# Antibody Fv variants against an importin N-terminal domain

The target was an importin N-terminal domain-containing protein from flowering plants (Mesangiospermae), possibly a single domain of it.

Target sequence: MASVSKSSGGADTMMWQPQEDGVREICSLLQKQISPNSPLIWCRQQLQHFSQLPDFNNYLAYIIARAQGISVEIRQAAGLLLKNNLKSAYRLTSHSFQQYIKSEMLHSLGASNRHIRSTVGGVISVVVQQGGIVGWPELLQALVQCMDSNDLNHMEGAMDISITIT

Starting Fv: VH: QITLKESGPTLVKPTQTLTLTCTFSGFPLSIPEVAVSWIRQPPGKALEWLASISSQDKKDNNPSLKSRLTVTKDTSKNQVVLTMTNMDPVDTATYYCARLLLTVGRGPYFDVWGQGTLVTVSS VL: DIQMTQSPSSLSTSVGDRVTITCRASQGIYKYVAWYQQKPGKAPKLLIYAASNLQSGVASRFSGSGSGTDFTFTISSLQPEDVATYFCQQAFPYPLTFGQGTKLEIK

Computed backbone of the complex, before any changes:
Amino acid sequence: MASVSKSSGGADTMMWQPQEDGVREICSLLQKQISPNSPLIWCRQQLQHFSQLPDFNNYLAYIIARAQGISVEIRQAAGLLLKNNLKSAYRLTSHSFQQYIKSEMLHSLGASNRHIRSTVGGVISVVVQQGGIVGWPELLQALVQCMDSNDLNHMEGAMDISITIT
Amino acid sequence: QITLKESGPTLVKPTQTLTLTCTFSGFPLSIPEVAVSWIRQPPGKALEWLASISSQDKKDNNPSLKSRLTVTKDTSKNQVVLTMTNMDPVDTATYYCARLLLTVGRGPYFDVWGQGTLVTVSS
Amino acid sequence: DIQMTQSPSSLSTSVGDRVTITCRASQGIYKYVAWYQQKPGKAPKLLIYAASNLQSGVASRFSGSGSGTDFTFTISSLQPEDVATYFCQQAFPYPLTFGQGTKLEIK
């Protein structure tokens, strides 16, 4: 069950949060999927099972965006799987989980690693395709802020997204 | 405290439709990882999962009974309703509703069960 | 559908003994097995989820292990109140299925 923090006047800051066991299990499966000599049929079956659970895509968003101590390869694998899943699952996802995914993707626009940055842009493009740009006004604000920043990673992230969603 | 309670008829005739209501309290059916499920147990036999409905109206039915089962919810009343058509004496069982937790970190499992209601199908 | 086969079907042992019950899945289900206790005339009570995690409020003498197809449920020191039928349950994939049960009695 997602954990909830309580604070004075902070009901709007309540968000889904990962459990450590879930992060560890998904990262282990993703690591096995990309490793040589791994039982690929077994790994595919486990990931298919997890994809039927409502919080799976939130875990994928967390892993690409925030997971500390996780390799770039695993983070990118999580993001690519998230992108593919959202093509069919986004509209079936609860509003609160959609907001979580959007928030993590916006915070990751300027990731220092170019593969993470590009993968986040791909996820954002699928969310726009599924929910429309009108449904995500925070995206336009974030893109403008990134284009005005002194940080090349944020500028390149914003440009990549703008090119991809066209 | 989380509770679930089954209500409905305890005796139905063959071919009739069974309607059971699960009334729950202590949790909202608004959290995506939470579903309410129906499970039955014929006397002296194993448990059989029937159907589940999530806060997002995702419905899953046991395929062996798929055409006979309908599950709906009314979140304003904290109720989940099972409808099962064309009842037969082999459907005599104790019917439970239970809370199903659906999370990657812990997997699907039933953490709280109602007390159950015995439904007898007899001519 | 995944079949869950429990062994033994019944067991009679003494207070203080270690009890072991096994479940075998007809195909690999990773660790997604739950164990339930059901006393006569009562609803099942969750003891273990995800093969090895103890549910809150459950006595520490209960434990579980396993992954893949073979799972074990253990009571480290049997108590009189543990007389019940025990079921495993798999949740991977649908439909959710239960073992046939193991009836535990005290000599």

The site combined helical target residues, including Ile26, His49, Phe50, Phe56, Tyr59 and Phe97, with loop residues such as Gln19, Leu53, Pro54, Asp55 and Ser94. Binder residues are labelled heavy or light, and numbering runs sequentially along each chain.

All structures and binding changes were computed from predicted interfaces, and none was measured. Each variant was compared with its parent, the best design at that point, and mutations were carried forward only where stated.

## The rim at target His49 and Ser94

Light F92H changed a CDR-L3 phenylalanine that rested against target His49. The mutation was predicted to be inconsequential. Histidine kept the contact, suggesting that a smaller, more polar ring could serve here.

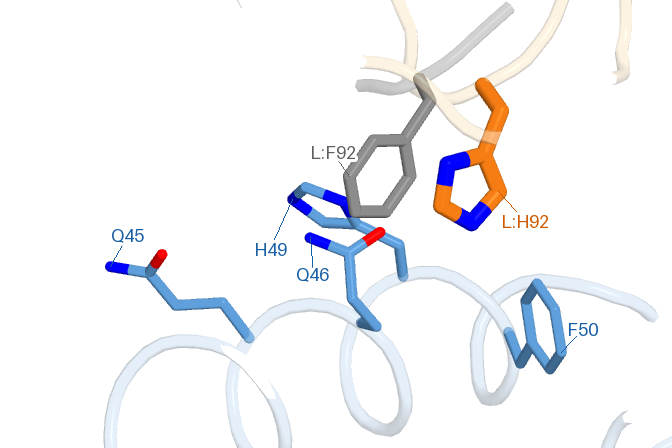
Light F92H near target His49 and Phe50, with the old side chain gray, the new one orange and target residues blue. In every panel, a dashed line is a polar contact in that particular model; the text counts only contacts that most of the models share.

Heavy Q56S shortened a CDR-H2 glutamine that lay against target Ser94. The variant was modelled to bind about as tightly as the parent. Serine found no stable partner, and heavy Pro108 lost contact with target Leu53, so neither original contact appeared essential.

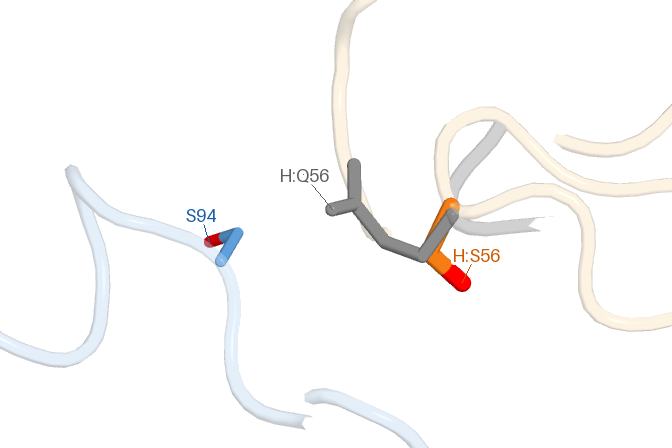
Heavy Q56S beside target Ser94.

Heavy P32W replaced a CDR-H1 proline that touched target Ser94 and Phe97. Estimated affinity was close to the parent's. In a shifted pose, tryptophan reached target Trp16, Pro54, Asp55 and Phe97. Heavy Glu33 escaped the like charge of target Asp55 but lost its hydrogen bond to target Trp16, and heavy Arg106 lost its bond to target Gln19. Gains and losses may have cancelled.

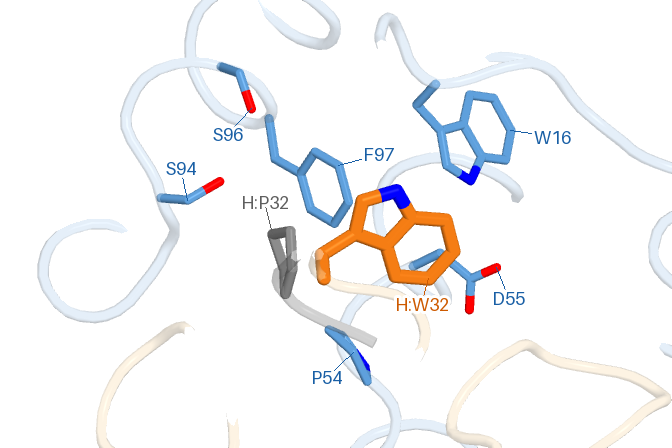
Heavy P32W among target Trp16, Pro54, Asp55, Ser94 and Phe97.

## The CDR-H3 tip and surrounding loops

Heavy V104N put an amide where valine nestled among target Ile26, Phe50, Leu53, Asp55, Phe56 and Tyr59, its backbone hydrogen-bonded to Asp55. The mutation was predicted to be severely detrimental. The variant could not be placed reliably on the target, leaving its contacts unknown. Asparagine probably paid to shed water in a largely hydrophobic pocket that offered little in return.

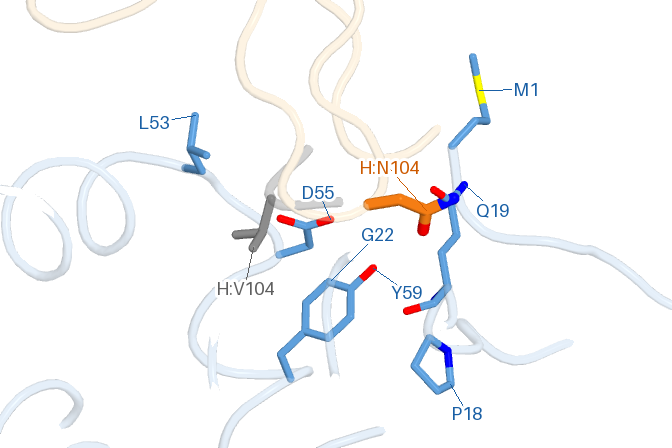
Heavy V104N laid onto the parent's pose, near target Gly22, Leu53, Asp55 and Tyr59.

Light Y32L removed a CDR-L1 ring that leaned on target His49 and Phe50. Modelled binding was about as tight as the parent's. Leucine only grazed target Gln46 and His49. Elsewhere, heavy Pro32 and Thr103 gained contacts with target Pro54 and Asp55, respectively, while heavy Glu33 and Gln56 lost interactions. This redistribution may have masked the loss of the ring.

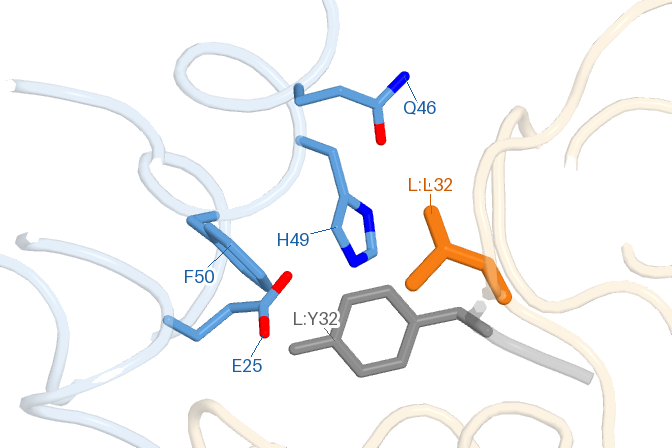
Light Y32L with target Glu25, Gln46, His49 and Phe50.

Light A91N enlarged a CDR-L3 alanine that just brushed target His49. Affinity was estimated to stay near the parent's. Asparagine made no lasting target contact, so the position seemed peripheral.

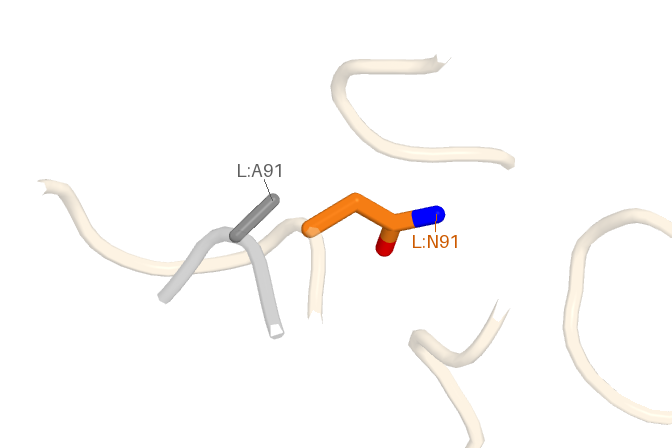
Light A91N, with no target residue close enough to draw.

Light F92W placed a larger ring where phenylalanine met target His49. The computed effect was negligible. Tryptophan kept that packing and added a hydrogen bond to the histidine, but light Tyr30 lost contact with target Trp42. An exposed hydrogen bond competes with water, which may have limited its value.

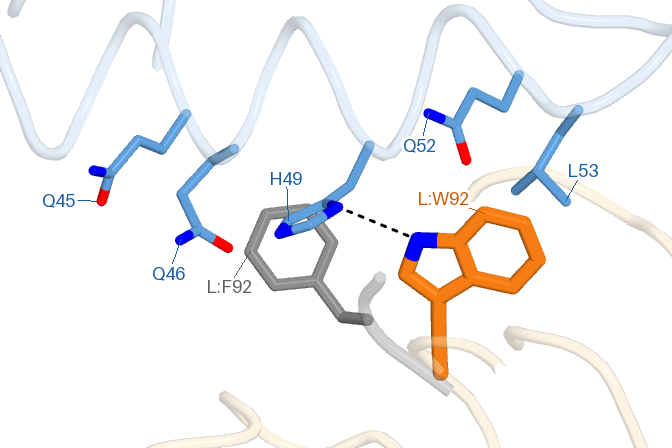
Light F92W near target Gln46, His49, Gln52 and Leu53.

Heavy P32N substituted a polar residue for the proline touching target Ser94 and Phe97. The variant was expected to bind about as well as the parent. Asparagine hydrogen-bonded to target Ser94 and Ser96 and stayed against Phe97. The pose moved, bringing heavy Val104 against target Gly22 but drawing heavy Pro108 off target Leu53. As with tryptophan, the changes apparently amounted to an even trade.

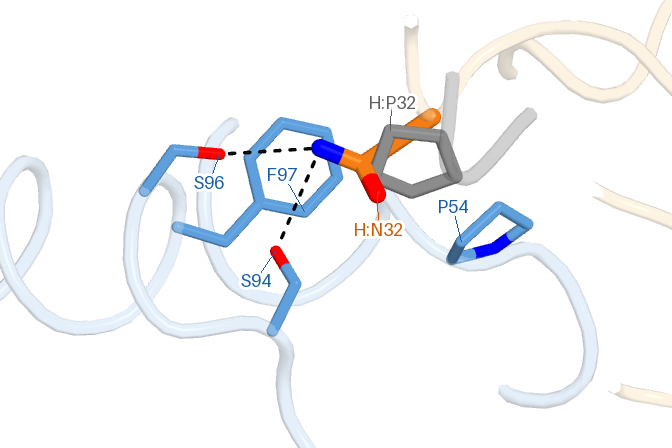
Heavy P32N with target Pro54, Ser94, Ser96 and Phe97.

## The target loops at Pro54, Gln19 and Ser94

Heavy L102M exchanged a branched CDR-H3 side chain, lying on target Leu53 and Pro54, for an unbranched one. Estimated affinity was higher, and this variant became the parent. Methionine retained only the Pro54 contact, while heavy Val104 gained target Gly22. The loop may have settled better, although the contacts did not fully explain the gain: the Gly22 contact had also appeared with heavy P32N.

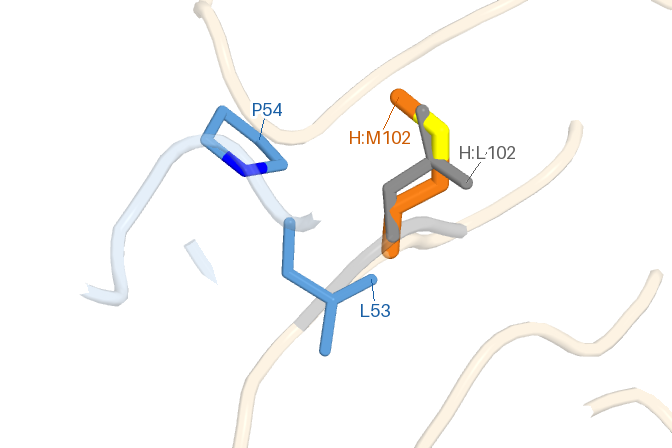
Heavy L102M beside target Leu53 and Pro54.

Heavy E33M neutralized a CDR-H1 glutamate that touched target Met1, Pro54, Phe97 and the similarly charged Asp55. The predicted effect was neutral. Methionine lay against target Trp16, Asp55 and Phe97, and heavy Thr103 gained a hydrogen bond to that aspartate. The repulsion had perhaps cost little, since water screens exposed charges.

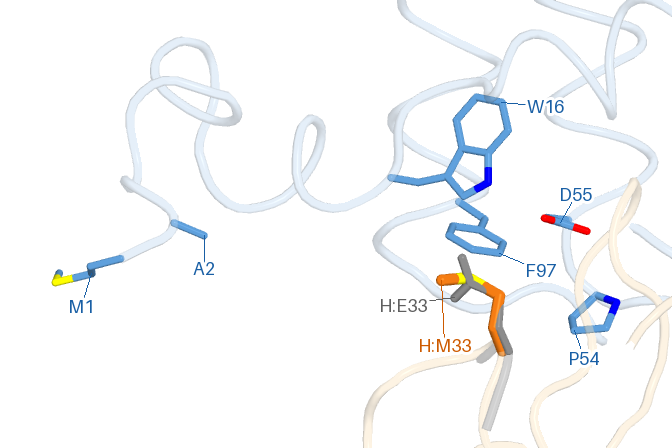
Heavy E33M among target Met1, Trp16, Pro54, Asp55 and Phe97.

Heavy G105A added a methyl group to a CDR-H3 glycine that skimmed target Asp21, Gly22 and Glu25. The variant was modelled as a tighter binder and became the parent. Alanine met target Gln19 in a shifted pose, and heavy Arg106 lost its hydrogen bond to that residue. Heavy Glu33 and Val104 no longer packed against target Asp55 and Gly22, respectively. The new packing, or a stiffer loop, may have outweighed these losses.

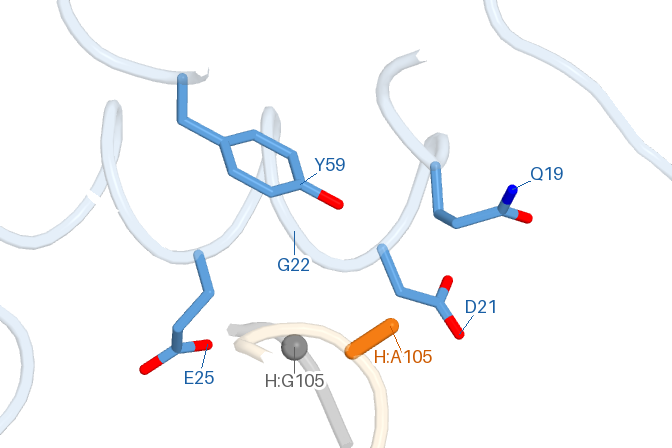
Heavy G105A near target Gln19, Asp21, Gly22 and Glu25.

Heavy E33F replaced the glutamate, now against target Phe97 and still near Asp55, with an aromatic ring. Computed affinity remained close to the parent's. Phenylalanine made only glancing contacts with target Met14, Trp16, Pro54 and Phe97. The pose shifted, and heavy Arg99 formed a salt bridge with target Asp12. The ring seemed to find no snug pocket.

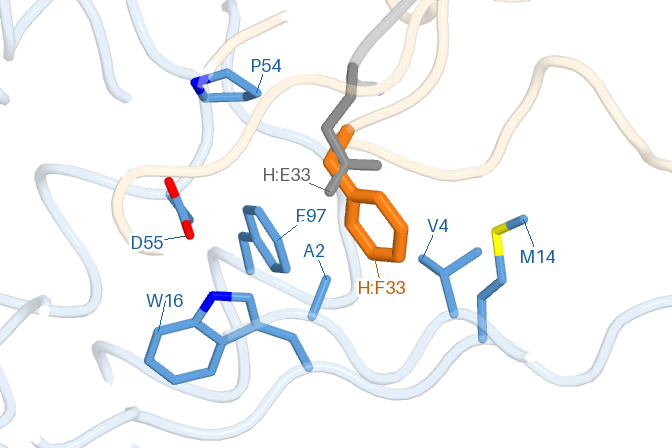
Heavy E33F with target Met14, Trp16, Pro54, Asp55 and Phe97.

Heavy Q56N trimmed the glutamine, which in this parent touched target Thr93 and Ser94. The mutation was predicted to make little difference. Asparagine contacted target Leu92 and hydrogen-bonded to its backbone. Together with the serine variant, this suggested a permissive edge of the interface.

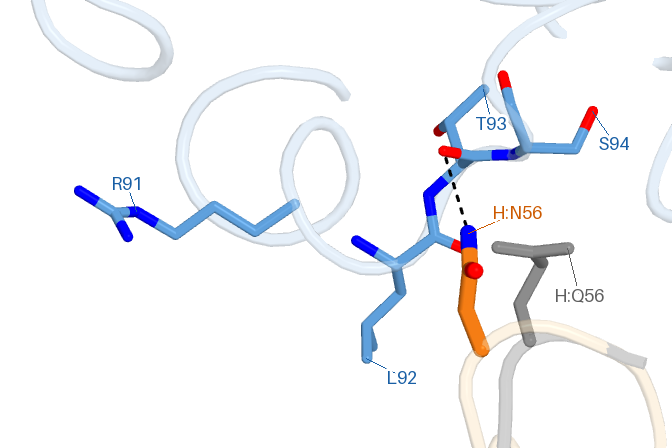
Heavy Q56N beside target Arg91, Leu92, Thr93 and Ser94.

## CDR-H3 around target Leu53

Heavy M102W put a bulky ring in place of the methionine on target Pro54. The variant was modelled to bind about as tightly as the parent. Tryptophan covered target Leu53 and Pro54, the pose moved, and heavy Thr103 reached target Asp55. Leucine had touched the same pair, so side-chain shape may have mattered more than size or contact partners.

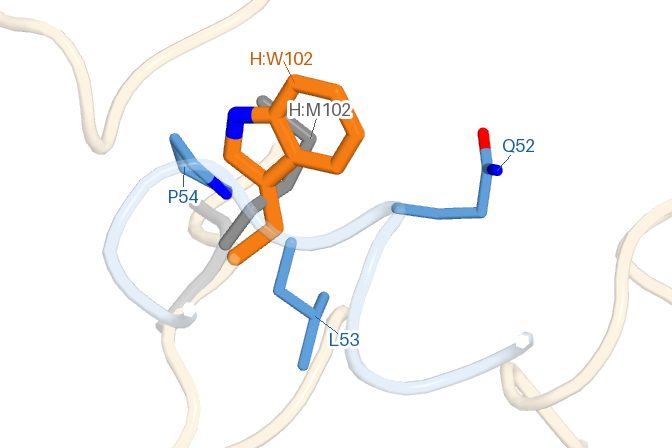
Heavy M102W near target Gln52, Leu53 and Pro54.

Heavy P108R replaced a CDR-H3 proline that sat against target Leu53. Affinity was estimated to exceed the parent's, and the mutation was carried forward. Arginine kept that contact and hydrogen-bonded to the backbone of target Gln52. Heavy Val104 regained target Gly22, and light Tyr30 gained packing and a hydrogen bond with target Gln46. Arginine probably suited the spot because its aliphatic stem could pack while its tip reached a backbone carbonyl.

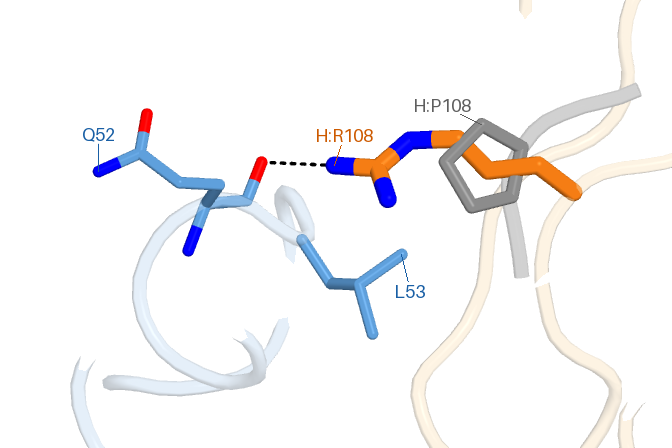
Heavy P108R beside target Gln52 and Leu53.

Heavy V104E introduced a charge at the valine surrounded by target Gly22, Ile26, Phe50, Leu53, Asp55, Phe56 and Tyr59. The predicted effect was strongly detrimental. No trustworthy bound arrangement emerged. Burying a carboxylate among nonpolar side chains, next to the negative target Asp55, was probably too costly.

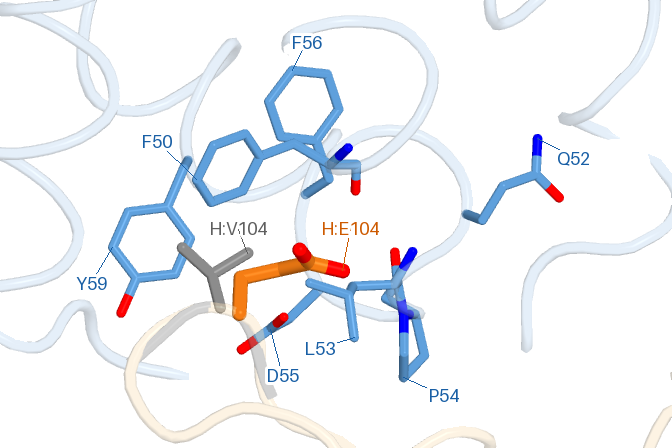
Heavy V104E laid onto the parent's pose, near target Phe50, Leu53, Asp55, Phe56 and Tyr59.

## The whole interface

The best design combined heavy L102M, G105A and P108R. It was predicted to bind far better than the start, with a confidently modelled interface.

Final Fv: VH: QITLKESGPTLVKPTQTLTLTCTFSGFPLSIPEVAVSWIRQPPGKALEWLASISSQDKKDNNPSLKSRLTVTKDTSKNQVVLTMTNMDPVDTATYYCARLLMTVARGRYFDVWGQGTLVTVSS VL: DIQMTQSPSSLSTSVGDRVTITCRASQGIYKYVAWYQQKPGKAPKLLIYAASNLQSGVASRFSGSGSGTDFTFTISSLQPEDVATYFCQQAFPYPLTFGQGTKLEIK

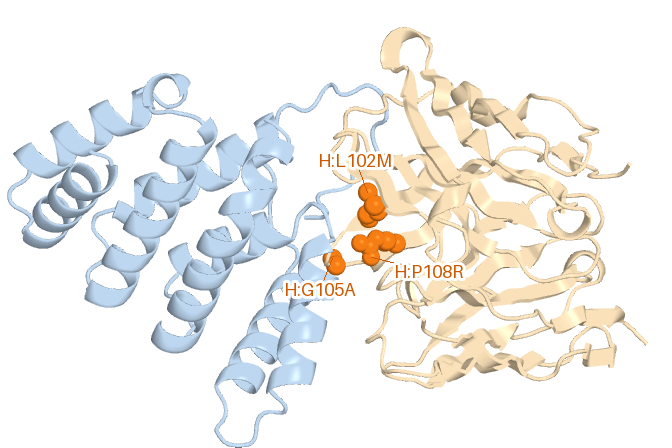
The final complex, with the target pale blue, the binder pale orange and side chains that differ from the start as orange spheres.

The predictions favored an interface carried by CDR-H3, with a compact hydrophobic residue at heavy 104 in the pocket lined by target Ile26, Phe50, Leu53, Phe56 and Tyr59. Around it, they preferred methionine to leucine at heavy 102, with tryptophan comparable to methionine, and alanine to glycine at heavy 105. At heavy 108 they favored arginine, which could both pack and donate a hydrogen bond.

In the final model, light Tyr30, Tyr32 and Phe92 covered the target helix around Phe50, while light Lys31 and heavy Arg106 formed salt bridges with target Asp21. Heavy 32, 33 and 56 and light 32, 91 and 92 tolerated the mutations tried, but extra bulk or hydrogen bonds there brought no clear predicted gain. Above all, the predictions favored keeping polar and acidic side chains out of heavy 104.